User: The target is a bacterial transposase: MARRKFDKQFKNSAVKLILEEGYSVKEVSQELEVHANSLYRWVQEVEEYGESAFPGNGTALADAQHKIKLLEKENRYLQEELELLKKFRVFLKRSK
The starting antibody Fv, with its heavy chain (HC) and light chain (LC) each numbered sequentially, is: VH: QVQLVQSGAEVKKPGASVKVSCKASGYTDNNYFITWVRQAPGQGLEWMGWINFKSGTTNYAQRLQGRVTMTTDTSTSTAYMELRSLRSDDTAVYYCARFSPLLGRKGKNFKFPWGQGTLVTVSS VL: DIQMTQSPSSLSASVGDRVTITCRASQSIDDVLNWYQQKPGKAPKLLISAASNLQSGVPSRFSGSGSGTDFTLTISSLQPDDFATYYCQQTASRVFTFGQGTKLEIK

Predicted complex (target, then binder):
């Protein structure tokens, strides 16, 4: 059987069902067709690393370059969101 | 070490409510479950429900639906269990205990403290 | 809900005896079964998790086995400190359930 690849978002969602919603590892394993040992490992990783869990595959150098690109993307998104909030604050002042 | 310290014994009349507190002291992490279990005199353990301490998500035993409410106060690291419309057969020792979904994983050692128990006596 | 049935309800045995307590689930719980020891006036103590995973600080004379629906707690050589009531508990579902308990008396 070919090994299934799970992205970070899928792993975090599966772990949330267990750590926050209280579904058992057995229940989530059956519903999502993920081996229980994988779910136990993912739960433990999230407990240890929080949002830093599941950093992905690759060498240290390639991973660092990928992370820089993701951080630049996130920075651009946050700057756009900040500009939106600034405009909204101006709107609230005019509505007074 | 983590400890769970419960509020003191209570005597109530039928129809009243009781609210038992369970304070975590020592080091605690942010995302865990508190279970509530009661034991009537001379009887076995009865699971009442659990609450996720951070999110407040709950699940209650079917027999207690509508009469039990579990809450948390993260600022004081305290969980609460309230049981309403008390009857004489609600007389029991009420325990809180920490729960982890990792209980099913082999090779793990768990420091799952139980509270000391709170006797609630319901009598006219 | 998953029902847990313990057997026997009580038993008496002598120091040095081998004791076996059983627990049966109404449906498969894989190996997600815990054993607790409770002494009078005290909160329960976790002995075994995941059917066979002995907790640290628990004497090695305690062991657990089973998977699916049938589970066993064994005490290989009873000691006076083992006088207690024993409970199984399943946590294989979002709703937890305990067995009704087994009271062990030491002669």
């Amino acid at each position: 059987m070919a090994r299934r690849k799970f992205d970070k978002q899928f792993k975090n969602s599966a772990v949330k069902l267990i750590l926050e919603e209280g579904y058992s590892v057995k229940e989530v394993s059956q519903e999502l067709e993920v081996h229980a040992n994988s779910l136990y490992r993912w739960v433990q990783e999230v407990e240890e690393y929080g949002e830093s869990a599941f950093p992905g595959n690759g060498t240290a150098l390639a991973d660092a370059q990928h992370k820089i690109k993701l951080l630049e993307k996130e920075n651009r998104y946050l700057q756009e969101e900040l500009e939106l909030l600034k405009k909204f604050r101006v709107f609230l002042k005019r509505s007074k | 070490q983590v400890q769970l310290v419960q509020s003191g014994a209570e005597v109530k009349k039928p129809g009243a409510s009781v609210k038992v507190s369970c304070k975590a002291s020592g080091y605690t992490d942010n995302n865990y479950f508190i279970t509530w279990v009661r034991q009537a005199p001379g009887q076995g353990l009865e699971w009442m429900g659990w609450i996720n301490f951070k999110s407040g998500t709950t699940n209650y035993a079917q027999r207690l639906q509508g009469r039990v409410t579990m809450t948390t106060d993260t600022s004081t690291s305290t969980a609460y269990m309230e049981l309403r419309s008390l009857r004489s057969d609600d007389t029991a020792v009420y325990y809180c205990a920490r729960f982890s979904p990792l209980l099913g994983r082999k090779g793990k050692n768990f420091k799952f403290p139980w509270g000391q128990g709170t006797l609630v006596t319901v009598s006219s | 809900d998953i029902q847990m049935t313990q057997s026997p309800s009580s038993l008496s045995a002598s120091v040095g005896d081998r004791v076996t307590i059983t627990c049966r689930a109404s449906q498969s719980i894989d190996d997600v079964l815990n054993w607790y020891q409770q002494k009078p006036g005290k909160a329960p103590k976790l002995l075994i998790s995941a059917a066979s995973n002995l907790q640290s600080g628990v004497p090695s004379r305690f062991s657990g086995s089973g998977s699916g629906t049938d589970f066993t707690l064994t005490i290989s050589s009873l000691q006076p400190d083992d006088f207690a009531t024993y409970y199984c508990q399943q946590t294989a579902s979002r709703v937890f359930t305990f067995g009704q308990g087994t009271k062990l008396e030491i002669k």

Advisor: Every structure and binding outcome here is a prediction from a modeled interface, not a measurement.

User: Does changing HC serine 55 to threonine, HC glycine 104 to asparagine and LC serine 93 to threonine damage the interface?

Advisor: Yes, predicted binding suffers. Originally, HC Ser55 grazes target Glu20, HC Gly104 grazes target Tyr40, and LC Ser93 lies beside target Ser24 and Glu27. The variant has no reliable pose, and these faint contacts do not explain the loss.

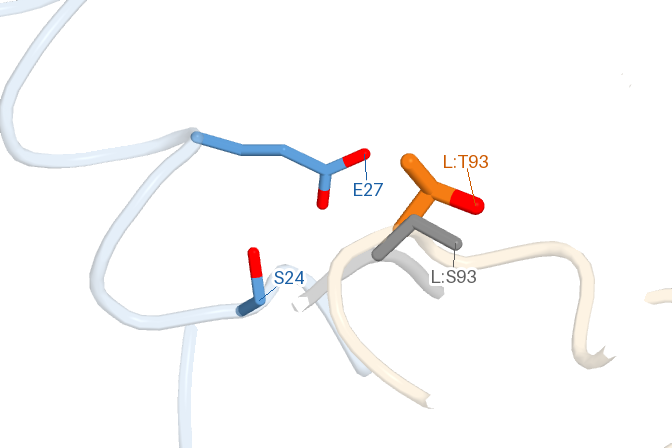
LC serine 93 to threonine near target Ser24 and Glu27, with the old side chain gray, the new one orange and the target blue. Each close-up shows one of several predicted models, with close polar atoms joined by dashes; a bond that most other predictions lack is treated as absent in the text.

User: Which way does HC lysine 108 to serine shift affinity?

Advisor: Downward; predicted affinity drops. HC Lys108, in CDR-H3, only brushes target Gln44, and the variant cannot be placed with confidence, so the cause is unclear.

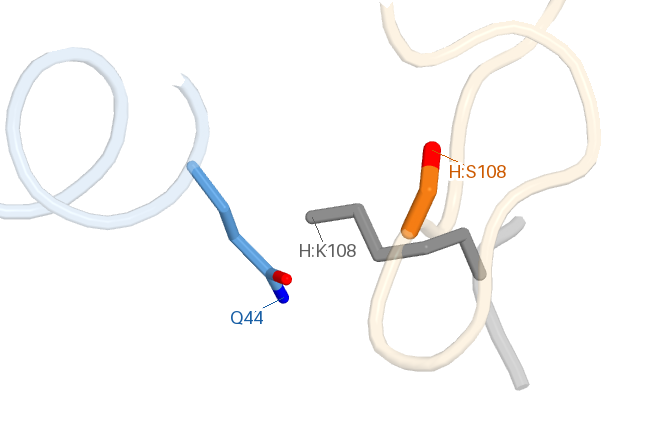
HC lysine 108 to serine, beside target Gln44.

User: What is the expected affinity change for LC aspartate 30 to glycine?

Advisor: A large predicted decrease. LC Asp30, in CDR-L1, rests against target Lys26 and forms a salt bridge with it. No dependable pose emerges for the variant, but glycine cannot supply that charge pairing, which plausibly explains the drop.

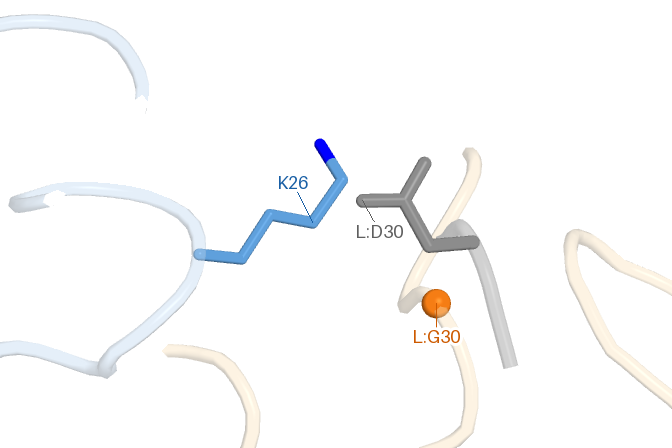
LC aspartate 30 to glycine, beside target Lys26.

User: With HC lysine 106 to proline, does the binder hold on as well as before?

Advisor: Yes, it is predicted to hold on better, and this becomes the running best. HC Lys106 has no stable target contact, whereas the proline's backbone hydrogen bonds to target Gln44. Proline restricts backbone motion and may settle CDR-H3 into a suitable shape, although HC Leu102 loses its packing against target Tyr40.

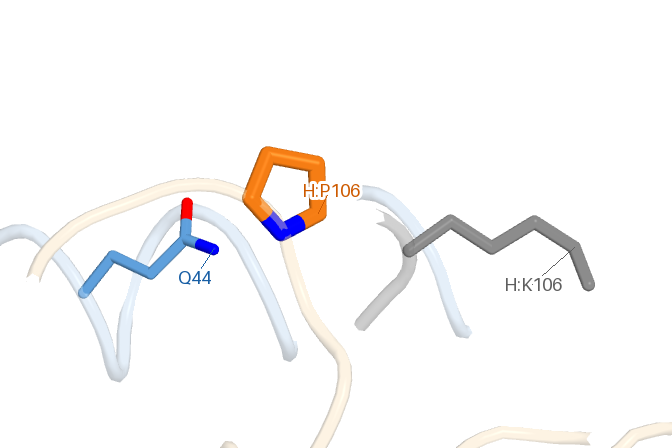
HC lysine 106 to proline, with target Gln44.

User: Is the interface harmed by HC tryptophan 50 to lysine, HC proline 101 to phenylalanine and HC arginine 105 to valine?

Advisor: Yes, modeled binding suffers badly. In the running best, HC Trp50 covers target Glu21 and Gly22, HC Pro101 meets target Ile18 and Leu19, and HC Arg105 packs against and hydrogen bonds to target Tyr40. The variant has no trustworthy pose. Any of these changes in shape could spoil the fit.

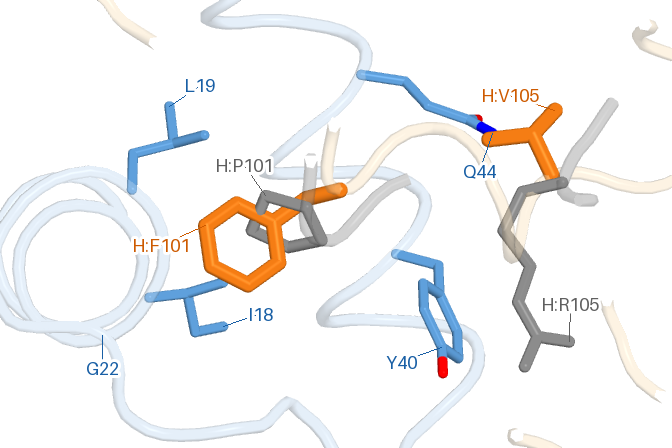
HC proline 101 to phenylalanine and arginine 105 to valine, with target Ile18, Leu19, Gly22, Tyr40 and Gln44.

User: Predict how affinity moves with HC serine 55 to methionine and HC glycine 104 to aspartate.

Advisor: Sharply downward, by prediction. HC Ser55 only skims target Glu20, and HC Gly104 has no lasting contact. With the variant's placement uncertain, the contacts offer no explanation, and neither mutation can be blamed alone.

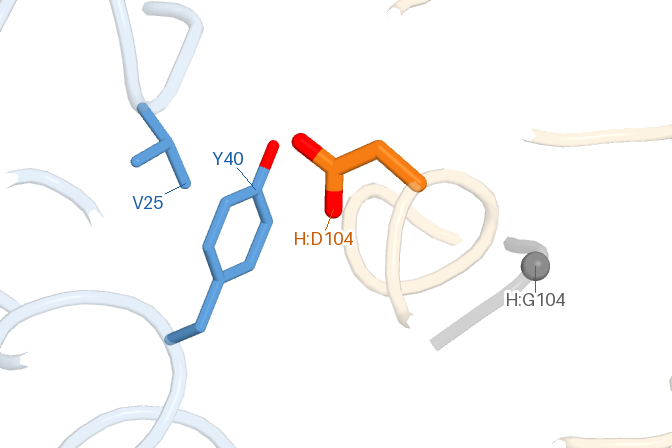
HC glycine 104 to aspartate, near target Val25 and Tyr40.

User: What change is expected from LC alanine 92 to leucine?

Advisor: A large decrease in predicted affinity. LC Ala92, in CDR-L3, hydrogen bonds through its backbone to target Ser24. Leucine could make the same bond, so its bulk may be hard to accommodate in this particular design, though there is no reliable pose to confirm that.

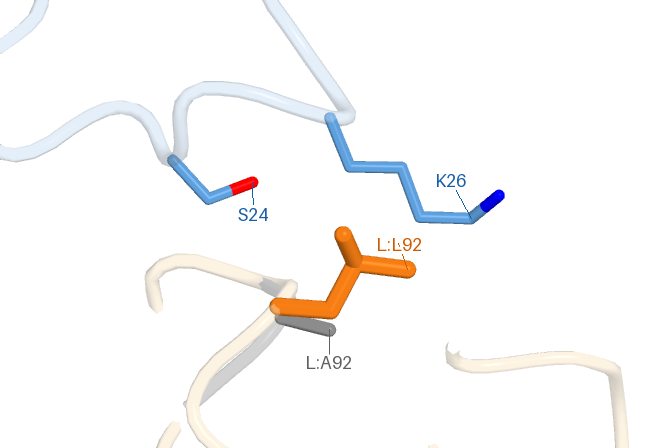
LC alanine 92 to leucine, near target Ser24 and Lys26.

User: Does the variant with LC serine 28 to threonine and LC aspartate 30 to valine hold on as well?

Advisor: No, it is predicted to hold on far less well. LC Ser28 only brushes target Lys26, while LC Asp30 forms the salt bridge to it. The new pose is uncertain, but valine, like glycine, removes the charge, suggesting that this design depends on an acid near that lysine.

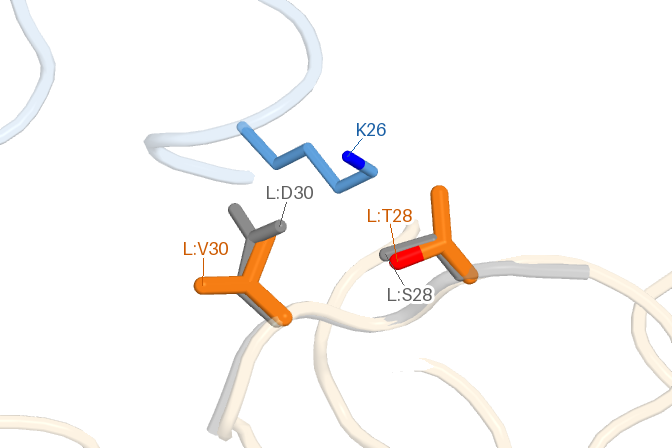
LC aspartate 30 to valine and serine 28 to threonine, beside target Lys26.

User: Do HC tryptophan 50 to serine, HC arginine 105 to methionine and HC proline 106 to threonine damage the interface?

Advisor: Yes, predicted binding suffers greatly. The variant gives up the aromatic ring over target Glu21 and Gly22, the arginine bonded to target Tyr40, and the proline whose backbone reaches target Gln44. It has no convincing pose, and the individual costs cannot be separated.

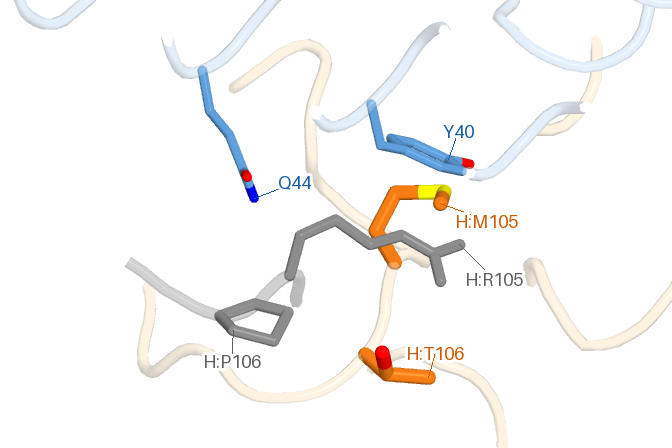
HC arginine 105 to methionine and proline 106 to threonine, with target Tyr40 and Gln44.

User: In which direction do HC glycine 104 to aspartate and LC alanine 92 to leucine together shift affinity?

Advisor: Upward; predicted affinity rises, and both join HC Pro106 in the running best. Where glycine has no steady contact, HC Asp104 hydrogen bonds to the backbone of target Val25 and Lys26, a good match for a carboxylate, which accepts bonds from backbone amides. It also bonds to target Tyr40, packs against target Lys26, and engages both through its own backbone. LC Leu92 keeps the backbone bond to target Ser24 and adds packing against target Lys26 and Glu27.

Around them, LC Asp31 gains a salt bridge to target Lys26, LC Val32 packs against that lysine, and HC Leu102 regains target Tyr40, while some packing with target Leu19, Glu21 and Gln44 is lost. Each mutation appears earlier in a much poorer variant, so they may depend on each other, although the earlier aspartate comes paired with HC Met55.

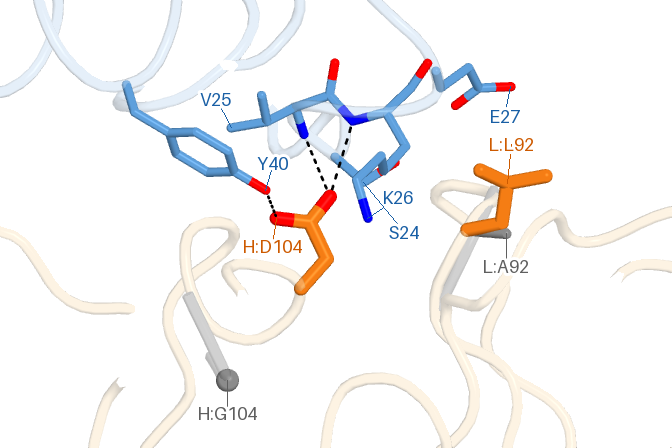
HC glycine 104 to aspartate and LC alanine 92 to leucine, with target Ser24, Val25, Lys26, Glu27 and Tyr40.

User: What is the expected effect of HC threonine 57 to valine, HC leucine 103 to isoleucine and LC serine 93 to threonine?

Advisor: An increase in predicted affinity, so all three enter the running best. Before and after, HC position 57 skims target Glu20 and Glu21, HC position 103 has no stable contact, and LC position 93 grazes target Glu27. LC Arg94 gains packing against target Gly22, hinting at an indirect adjustment that no single mutation can claim.

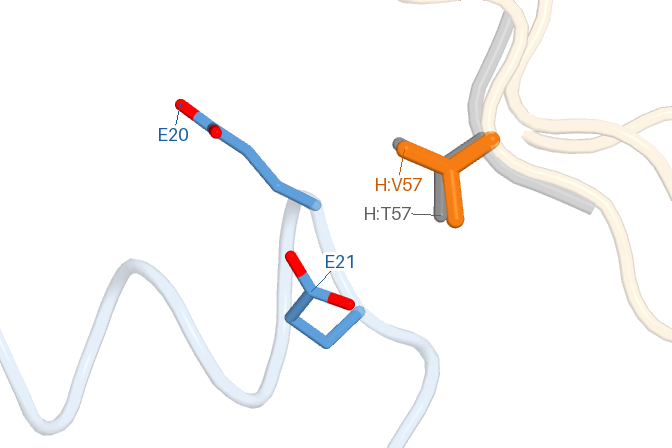
HC threonine 57 to valine, near target Glu20 and Glu21.

User: Does the binder hold on as well after changing LC leucine 92 to alanine?

Advisor: No, its predicted hold weakens. The backbone bond to target Ser24 survives, but alanine loses the packing against target Lys26 and Glu27. LC Arg94 also slips off target Gly22, while HC Asn31 gains contact with target Glu47. The same leucine that hurts earlier therefore helps in this setting.

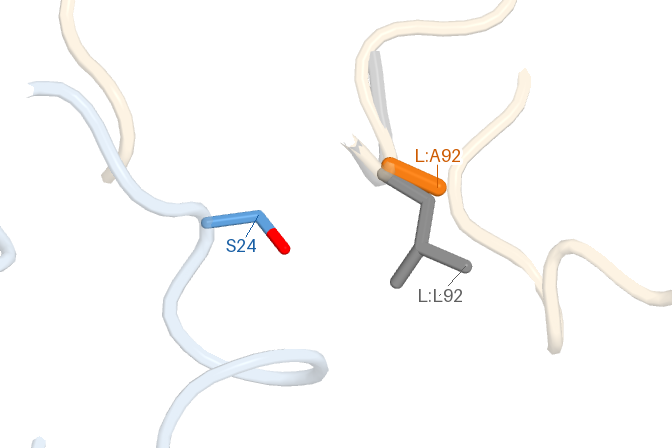
LC leucine 92 to alanine, with target Ser24.

User: Would HC serine 55 to methionine and HC leucine 102 to isoleucine damage the interface?

Advisor: No, predicted binding holds about level, and the running best stays. HC Met55 packs against target Glu20, which serine only grazes. HC Ile102 merely brushes target Val25 and Val43, where leucine packs against target Tyr40 and Val43, and HC Pro106 picks up contact with that tyrosine. The gains and losses may cancel.

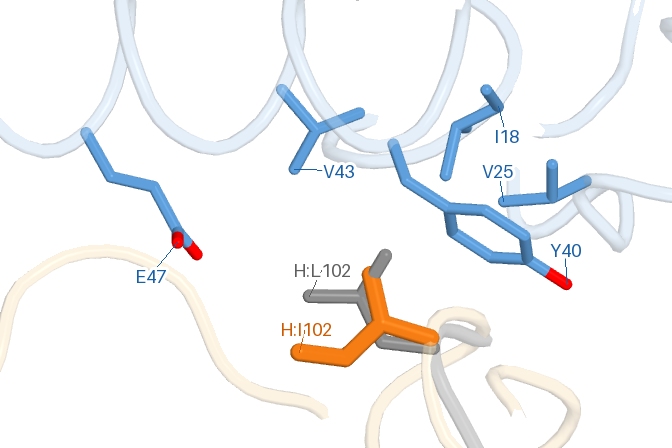
HC leucine 102 to isoleucine, among target Ile18, Val25, Tyr40, Val43 and Glu47.

User: Predict the shift for HC aspartate 104 to glycine, HC arginine 105 to tyrosine and LC leucine 92 to alanine.

Advisor: Downward; predicted affinity falls steeply. HC Gly104 loses the aspartate's hydrogen bonds, LC Ala92 loses the packing against target Lys26 and Glu27, and the salt bridge from LC Asp31 disappears. HC Tyr105 keeps contact with target Tyr40 and adds packing and a hydrogen bond to target Gln44, apparently too little to compensate.

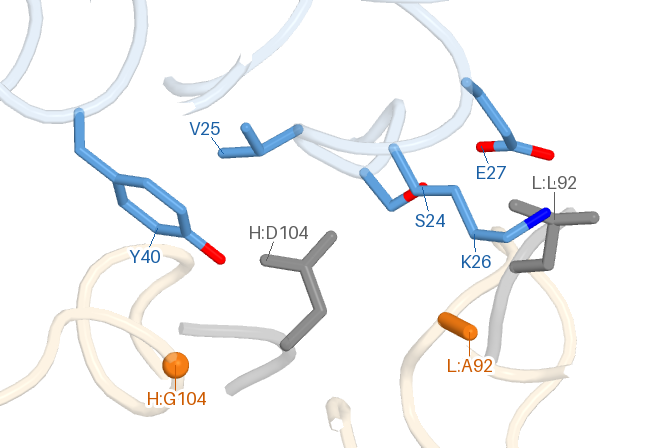
HC aspartate 104 to glycine and LC leucine 92 to alanine, with target Ser24, Val25, Lys26, Glu27 and Tyr40.

User: What affinity change is expected for HC asparagine 31 to threonine, HC aspartate 104 to asparagine and LC aspartate 31 to serine?

Advisor: A predicted decrease. HC Thr31 loses asparagine's contact with target Leu19, and LC Ser31 loses the salt bridge to target Lys26. HC Asn104 only grazes target Tyr40, without aspartate's hydrogen bonds. Since the two are similar in size, that network may need the carboxylate, though this variant does not isolate it.

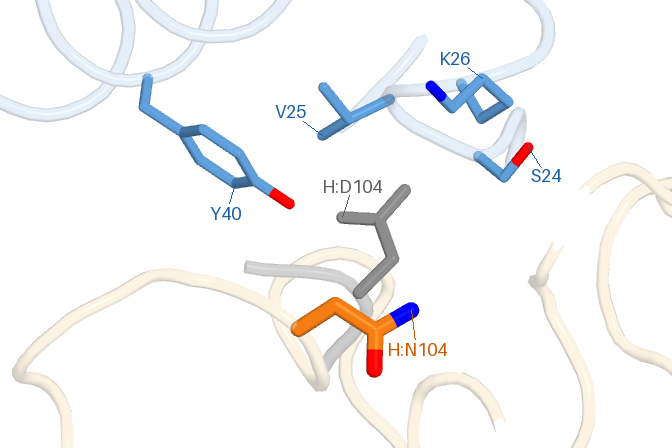
HC aspartate 104 to asparagine, near target Ser24, Val25, Lys26 and Tyr40.

User: With HC serine 55 to methionine and HC phenylalanine 110 to glutamate, does it still hold on?

Advisor: Yes, about as well by prediction, and neither mutation is carried forward. HC Met55 again settles against target Glu20, and HC position 110 has no steady contact either way. LC Asp30 gains a salt bridge to target Lys26, perhaps offsetting the loss of some HC Asp104 bonds to target Val25 and Lys26.

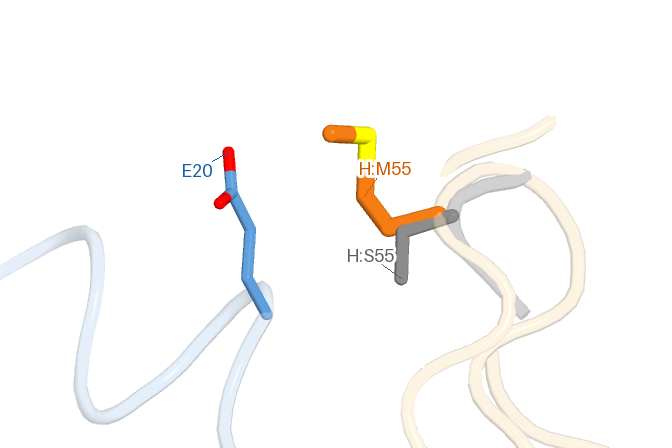
HC serine 55 to methionine, beside target Glu20.

User: Does LC aspartate 31 to serine alone damage the interface?

Advisor: No, binding is predicted to hold, and the running best is unchanged. Serine trades the salt bridge for a hydrogen bond to target Lys26, and LC Asp30 takes over the charge pairing, while HC Asp104 loses its own backbone's bond to that lysine. This suggests that the HC mutations contribute to the earlier loss in the variant containing LC Ser31.

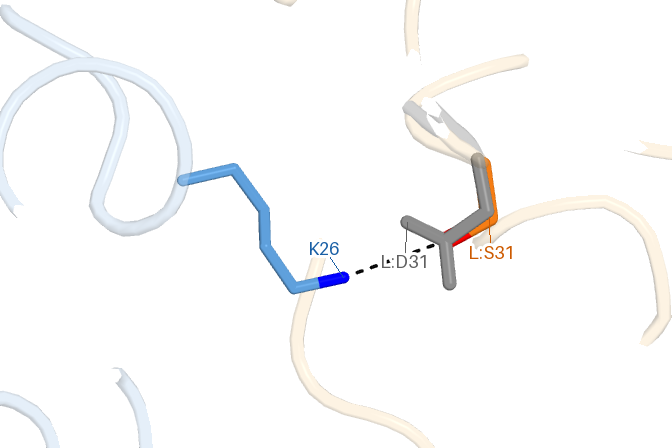
LC aspartate 31 to serine, beside target Lys26.

User: Which design is best overall?

Advisor: The best predicted binder is: VH: QVQLVQSGAEVKKPGASVKVSCKASGYTDNNYFITWVRQAPGQGLEWMGWINFKSGVTNYAQRLQGRVTMTTDTSTSTAYMELRSLRSDDTAVYYCARFSPLIDRPGKNFKFPWGQGTLVTVSS VL: DIQMTQSPSSLSASVGDRVTITCRASQSIDDVLNWYQQKPGKAPKLLISAASNLQSGVPSRFSGSGSGTDFTLTISSLQPDDFATYYCQQTLTRVFTFGQGTKLEIK

It carries HC Val57, Ile103, Asp104 and Pro106, with LC Leu92 and Thr93. Its predicted binding is far better than that of the starting design, and its modeled interface is moderately confident.

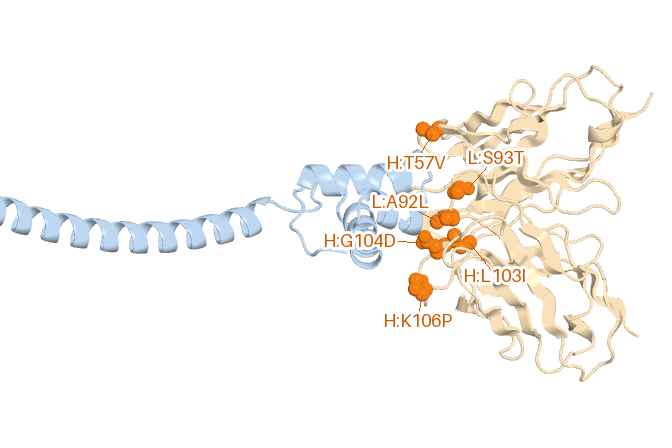
The whole complex, with the target pale blue, the binder pale orange and side chains that differ from the start as orange spheres.

User: What does this target want from a binder?

Advisor: The predictions favor surrounding target Ser24 to Glu27 with acidic and nonpolar groups. Aspartate at HC 104 bonds to the target backbone there and to target Tyr40, while leucine at LC 92 packs against target Lys26 and Glu27. These appear to work as a pair. Target Lys26 also seems to need an acidic partner in CDR-L1, at LC 30 or 31 depending on the design.

Proline is favored over lysine at HC 106. The best model also covers target Ile18 to Tyr23 with the rings of HC Phe33, Trp50 and Pro101, aided by hydrogen bonds from HC Asn52 and LC Arg94 to the target backbone, and sets HC Leu102 and Arg105 against target Tyr40. None of these contact residues is changed alone, so their individual importance is less certain.

The predictions argue against separating HC Asp104 from LC Leu92, leaving target Lys26 without a salt bridge, shortening HC Lys108 to serine, or replacing HC Trp50 along with several CDR-H3 contact residues at once.